# Fitting a minibinder to carboxy-S-adenosyl-L-methionine synthase

Let us begin with a phenylalanine. It sits on a helix of our target, bacterial carboxy-S-adenosyl-L-methionine synthase, offering its ring in a site that mixes hydrophobic and acidic side chains. Facing it is a helical minibinder of 63 residues. Every complex we discuss is a computed model, and every outcome is a prediction rather than a measurement.

Our target: MTEPLETELYLSSEKDELFEKGPWPKPFAFNAEVVKVFDNMVCRSVPLYREVVAGAVHWTRAYYQPKTRIIDIGCSTGTFLELLGRFLKQPAILVGIDNSSDMLDKAKEKLAQVEQIHQIELICESAENCSFEKSSVVVMNYTLQFLSLPQRQKLLRAIYQGLVPGGLLFISEKIRSDCPQFQETITHHYEAFKAKNGYAQNEIERKKEALENVLIPLSEAEQLQMLKQSGFSYIESLIKLHNFVSFVAFKSD

Our starting binder: SSEEKAKEELLIFLQRARYFGLLTASEYEELKSKLLDEGESPQAVLGMAYAIMKKKYDAANNN

In silico complex, binder last:
């Protein structure tokens, strides 16, 4: 018998702007308007995005320990924290970290209703300058790849050290395949997915993108190894489609 | 400082749009150059980014 919480996450789609795939918002000539459409764009470009966010909420609720922090690294407009705050019944300290003040301004608006139950802390900093002490859950979706490889290792170790025993990291990233033929097939399939969901590219531009070495993805095995090297003893892949994967990593001690 | 902050915020946004595949590498580099090397205002470059992304949305939805 499934937990009622899982069912509530997937059945809570009524008029939820968080997951809306409506018409493209009309411009009003303000910088803030592009920030408002960001969630729509992410939802259309990330395979199983709704499932990743719902999964992050489910696993957070399962591993949250009272009187600890829940930290979202790269919280952007607050999509995960807002959904979590609606489905986490016990009051908690919800911490959002993002280096964009424009995103955090939007996150503050989005999180206003959950502030009646939860304590919200929004921190405008680079993640490597933050403390993760007394946390039981850390979520980091689509953020680690913006860091250099040494910075990624340092951040993951800091997260591990800051998690209390029994704590959990939920992390999602783009990956690459080690097999060139598979990488080409995955890329073609992902481009078809994007085109179906509203972001068509021509073949010339797709090939130029494949040749550039910006935002260097790891293979799934390399990402797993980096998590192991940071101290996590139990790590599992939960959600994988195309060139995206979500892991959970557990701090047993 | 206000214009410097606007440039930083826009660069962060452009990098994220690149990561999520809403801008190609070529589009990202062109917008970055307009902002940093060609003296375009952050507002103008944001408008250009929006137009690029909306055009892709419209093409995919036959609107």
């Amino acid at each position: 018998m499934t937990e009622p919480l899982e069912t509530e996450l997937y059945l809570s789609s009524e008029k939820d702007e968080l997951f809306e795939k409506g018409p493209w918002p009309k411009p009003f000539a303000f910088n803030a308007e592009v920030v408002k459409v960001f969630d729509n764009m992410v939802c259309r470009s990330v395979p199983l995005y709704r499932e990743v966010v719902a999964g992050a909420v489910h696993w957070t609720r399962a591993y949250y320990q009272p009187k600890t922090r829940i930290i979202d690294i790269g919280c952007s407009t607050g999509t995960f924290l807002e959904l979590l705050g609606r489905f986490l019944k016990q009051p908690a300290i919800l911490v959002g970290i993002d280096n964009s003040s424009d995103m955090l301004d939007k996150a503050k608006e989005k999180l206003a209703q959950v502030e009646q139950i939860h304590q919200i802390e929004l921190i405008c900093e680079s993640a490597e300058n933050c403390s993760f002490e007394k946390s039981s859950v850390v979520v980091m979706n689509y953020t680690l790849q913006f860091l250099s490889l040494p910075q990624r290792q340092k951040l993951l170790r800091a997260i591990y050290q800051g998690l209390v025993p029994g704590g959990l990291l939920f992390i999602s990233e783009k990956i690459r395949s080690d097999c060139p033929q598979f990488q080409e097939t995955i890329t073609h399939h992902y481009e078809a997915f994007k085109a179906k969901n509203g972001y068509a590219q021509n073949e010339i531009e797709r090939k130029k993108e494949a040749l550039e070495n910006v935002l260097i993805p790891l293979s799934e095995a390399e990402q797993l190894q980096m998590l192991k090297q940071s101290g996590f003893s139990y790590i599992e892949s939960l959600i994988k489609l195309h060139n995206f994967v979500s892991f959970v990593a557990f701090k047993s001690d | 400082s206000s214009e410097e902050k606007a440039k930083e915020e826009l660069l962060i946004f452009l990098q994220r749009a690149r990561y999520f595949g809403l801008l190609t590498a070529s589009e990202y580099e062109e917008l970055k150059s307009k902002l940093l090397d060609e003296g375009e205002s952050p507002q103008a470059v944001l408008g250009m980014a929006y137009a690029i992304m909306k055009k892709k949305y419209d093409a995919a939805n036959n609107n």

That phenylalanine is target Phe38, and binder Arg16 and Phe20 both lie against it. At each step we mutate the parent sequence, meaning the best design so far, and compare the two.

## The third helix

We start with L46R, in the binder's third helix, and predicted affinity holds about level. Leucine touches target Val34, whereas arginine reaches target Phe30 and hydrogen bonds to Asn31. One set of contacts seems to compensate for the other, and we keep leucine.

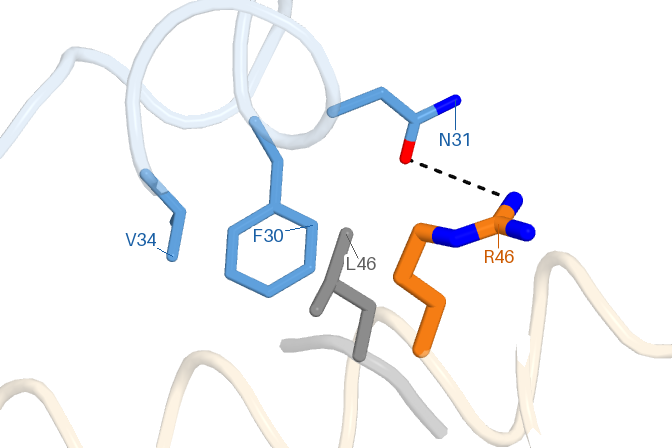
L46R, with the old side chain in gray, the new one in orange, and target Phe30, Asn31 and Val34 in blue. Dashes in these pictures mark polar contacts in a single prediction; a bond that most other predictions lack is treated as absent in the text.

## The middle of the first helix

Next comes R16K, and predicted affinity falls. Besides resting on target Phe38, arginine forms a salt bridge with Asp98 and a hydrogen bond to Asn99. Lysine preserves the first two contacts but loses the hydrogen bond, which may explain the cost.

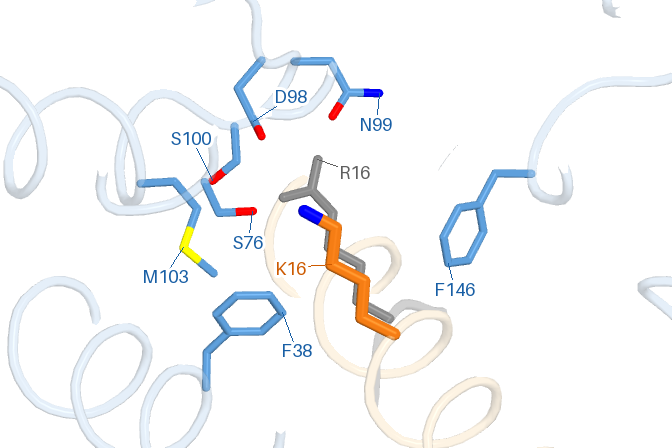
R16K among target Phe38, Asp98 and Asn99.

With R16M, predicted affinity falls sharply. Methionine is long and flexible, but it has no charge to offer target Asp98. The model finds no reliable placement for this binder, so we can only infer that the charge matters.

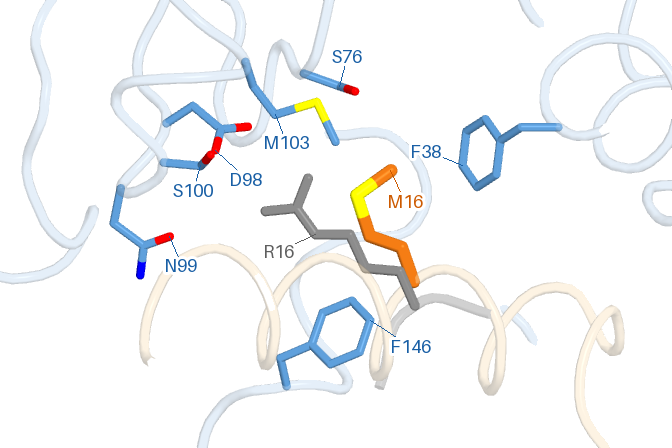
R16M with target Phe38, Asp98 and Phe146.

One position back we try Q15M, and predicted affinity rises. Glutamine only grazes target Phe146, while methionine settles against both Phe146 and Leu215. A nonpolar chain plausibly covers this greasy patch better than an amide does. Met15 joins the parent sequence.

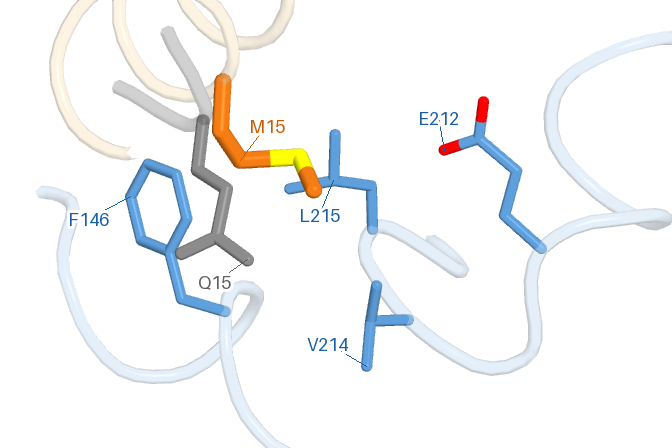
Q15M beside target Phe146, Val214 and Leu215.

R16G follows, bringing a steep fall in predicted affinity. Glycine removes the side chain that meets target Phe38, Phe146, Asp98 and Asn99, and it tends to loosen helices. Either effect could contribute, but we have no dependable complex to inspect.

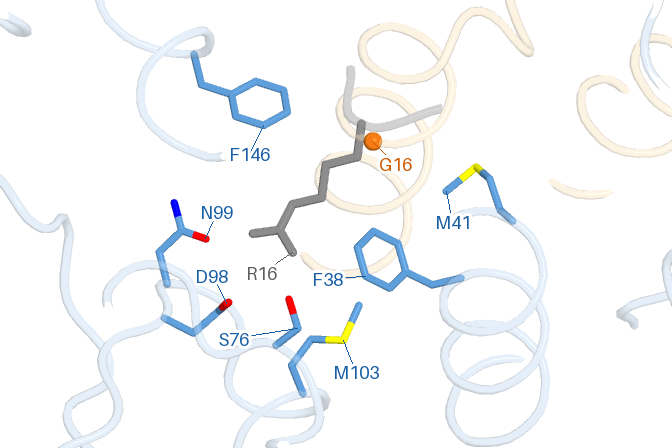
R16G with target Phe38, Asp98, Asn99 and Phe146.

## The third helix and its neighbors

Our next mutation, Y50F, leaves predicted affinity essentially unchanged. In the parent sequence, this third-helix tyrosine leans on target Trp24; phenylalanine meets Pro27, Val34 and Val37 instead. The hydroxyl appears dispensable here, but removing it brings no clear gain, so tyrosine stays.

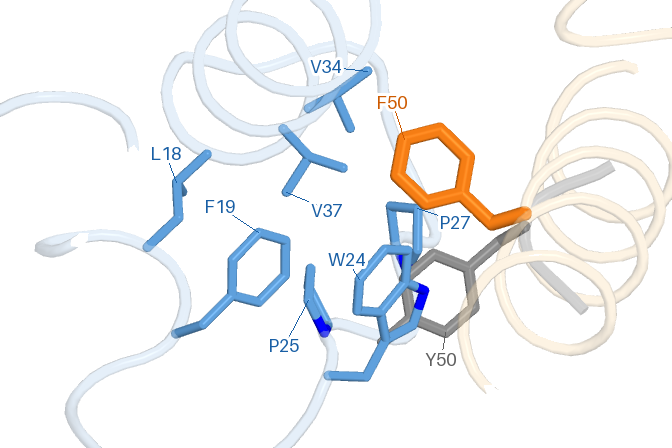
Y50F near target Trp24, Pro27, Val34 and Val37.

Now we combine R18P, E29L, M53E and Y57G, and predicted affinity falls a long way. Beforehand, binder Arg18 pairs with target Glu205 and Glu209, binder Glu29 sits near target Glu212, and binder Met53 and Tyr57 touch target Met41 and Phe19, respectively. Afterward, the binder's position is uncertain. Proline and glycine can disrupt helices, and glutamate suits a nonpolar contact poorly, but we cannot single out a cause.

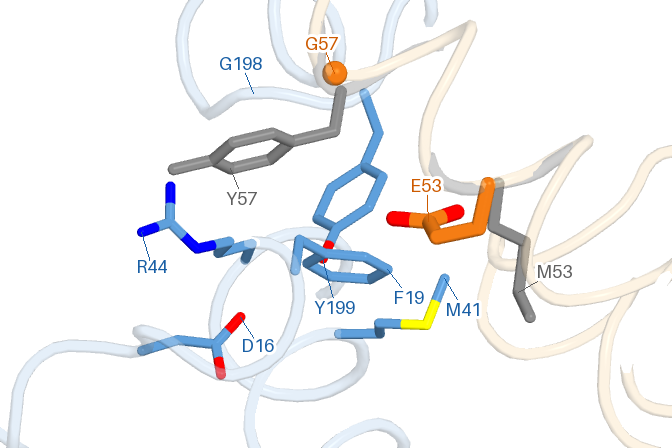
Y57G and M53E, with the variant laid onto the earlier pose, near target Phe19, Met41 and Arg44.

We try Y57D alone, and predicted affinity rises. Tyrosine touches target Phe19, while aspartate lies against Met41, and the whole binder shifts. Binder Ala6 now reaches target Phe28, and binder Leu22 reaches target Val42. The benefit may come from this reseating more than from the new charge. We carry Asp57 forward.

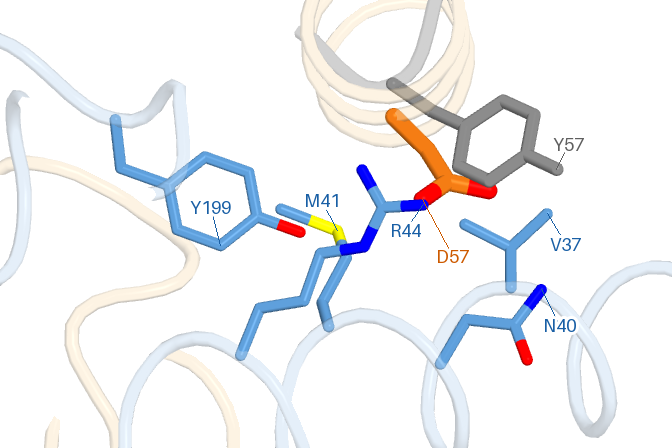
Y57D, with the old binder laid onto the new pose, near target Val37, Met41, Arg44 and Tyr199.

## The first helix and the adjoining loop

With R16W, predicted affinity falls heavily. Arginine's contacts with target Phe38, Asp98 and Asn99 give way to a complex too uncertain to interpret. A bulky, neutral ring is apparently a poor substitute for a flexible, positive chain.

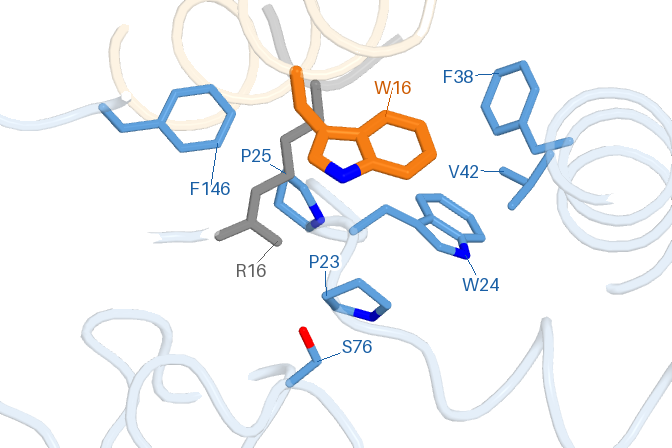
R16W with target Trp24, Phe38, Val42 and Phe146.

The next step combines I12M, R16K, R18Y and L22I, and predicted affinity rises. Binder position 12 moves from target Asn99 to Phe146. Binder Lys16 lies against target Phe38 and Phe146, without arginine's polar links. Binder Tyr18 gives up salt bridges to target Glu209 and Glu212 and makes only glancing contact. In the loop, binder Ile22 keeps leucine's partners, target Phe38, Met41 and Val42.

Remember that R16K alone lowers predicted affinity in the starting binder. Better coverage of target Phe146 may offset that cost here, though no single mutation can take the credit. All four enter the parent sequence.

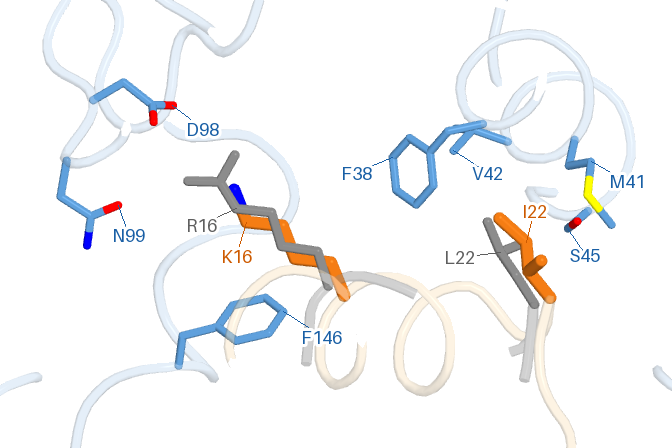
R16K and L22I among target Phe38, Met41, Val42 and Phe146.

## Along the third helix

Near the binder's tail we make D58F, and predicted affinity falls. Neither side chain keeps steady contact with the target, so local contacts do not explain this. Elsewhere, binder Lys54 loses its salt bridge to target Glu33, suggesting an indirect effect.

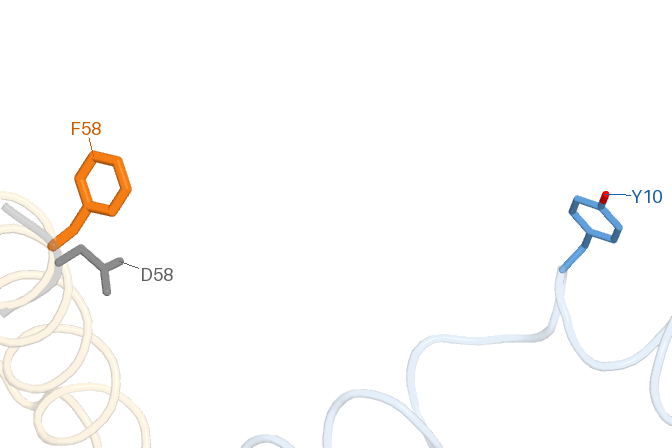
D58F with target Tyr10.

Then comes L46W, and predicted affinity falls here too. Leucine by now rests on target Phe28 and Phe30, and tryptophan adds Ala29. However, binder Ala6 and Leu10 lose target Phe28, and binder Met12 loses target Phe146. The larger ring may displace the first helix.

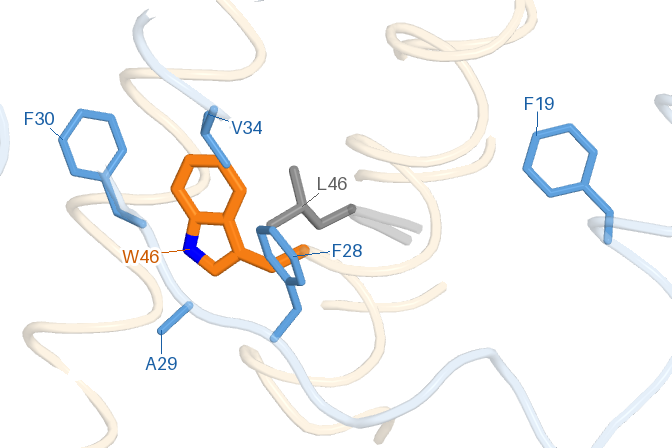
L46W beside target Phe28, Ala29 and Phe30.

## The early turns of the first helix

Together, F13E, A17T, E30R and A51G produce a large fall in predicted affinity. Binder Phe13 spans target Phe30, Val34 and Phe38, whereas glutamate retains only Phe30. Binder Thr17 meets target Phe38 more fully than alanine does, and binder positions 30 and 51 have no lasting partner either way. A charge in that hydrophobic patch is a likely cause, though this step does not isolate it.

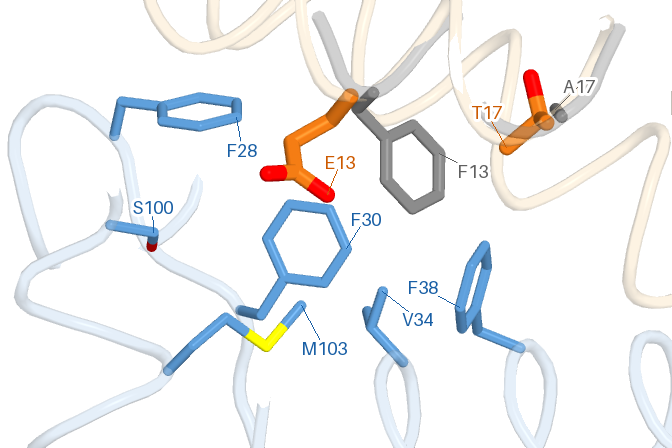
F13E and A17T facing target Phe30, Val34 and Phe38.

When we introduce A6L, E9D, S26D and E30Q, predicted affinity falls. Binder position 6 stays on target Phe28, and position 9 trades an unfavorable neighbor, target Asp102, for Phe30. In the binder's second helix, position 26 swaps a hydrogen bond to target Glu203 for a salt bridge with Arg206, while position 30 remains unengaged. These exchanges sound attractive, but binder Pro42 and Asp57 lose target Phe28 and Met41, respectively, which may outweigh them.

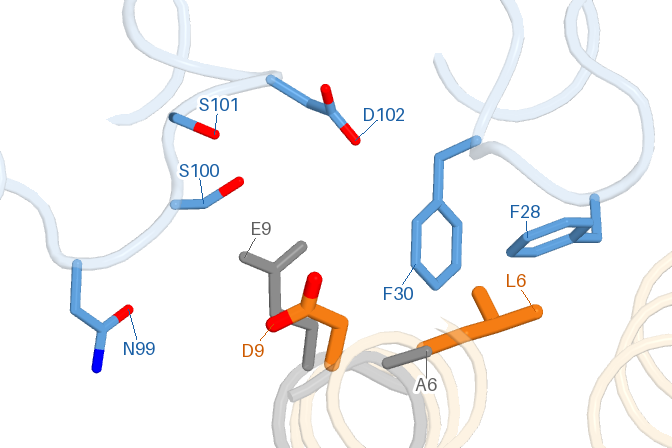
E9D and A6L near target Phe28, Phe30 and Asp102.

The combination E9Y, E30N, G47I and K55H also makes predicted affinity fall. Where glutamate sits near the like charge of target Asp102, binder Tyr9 hydrogen bonds to target Ser100 and Asp102 and touches Pro27, Phe28 and Phe30. The other mutated positions have no regular target partner before or after. Meanwhile, binder Met15 loses target Phe146, and binder Ser26 loses target Glu203, so local gains may carry a price elsewhere.

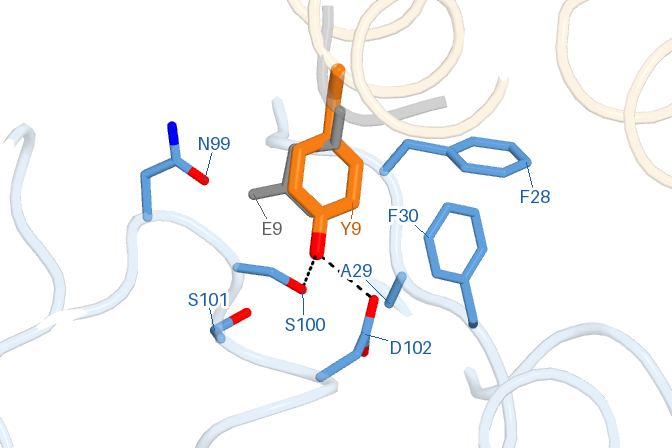
E9Y among target Phe28, Phe30, Ser100 and Asp102.

## The interface as a whole

Our best design carries I12M, Q15M, R16K, R18Y, L22I and Y57D. Its predicted affinity is far above that of the start, and its interface is modeled with confidence.

Its sequence: SSEEKAKEELLMFLMKAYYFGILTASEYEELKSKLLDEGESPQAVLGMAYAIMKKKDDAANNN

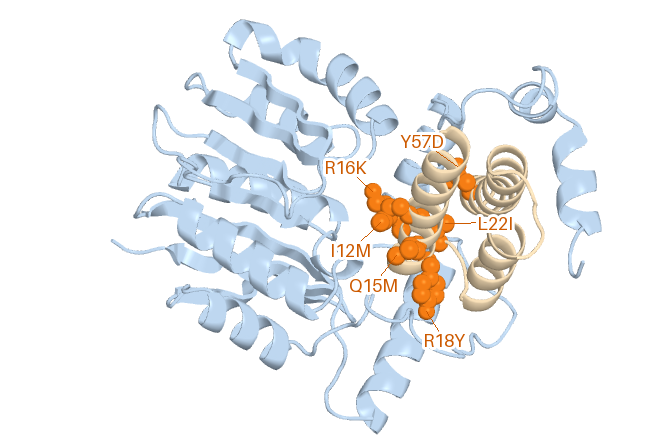
The whole final complex, with the target pale blue, the binder pale orange, and side chains that differ from the start as orange spheres.

So what does this target want? The predictions favor hydrophobic coverage from the binder's first helix and loop: Met12 and Met15 on target Phe146, and binder Phe13, Phe20 and Ile22 around target Phe38. Binder Tyr19, never mutated, lies against target Tyr142 and hydrogen bonds to Glu173.

At binder position 16, they favor a long, positive side chain, with arginine preferred in the direct comparison and lysine workable in combination. On the third helix, they favor aspartate over tyrosine at 57 and leucine over tryptophan at 46, and they accept tyrosine or phenylalanine at 50.

They disfavor methionine, glycine or tryptophan at 16, phenylalanine at 58 and, less certainly, a charge at 13 or helix-breaking residues. They also caution against gaining local contacts at the expense of those already made with target Phe28 and Phe146.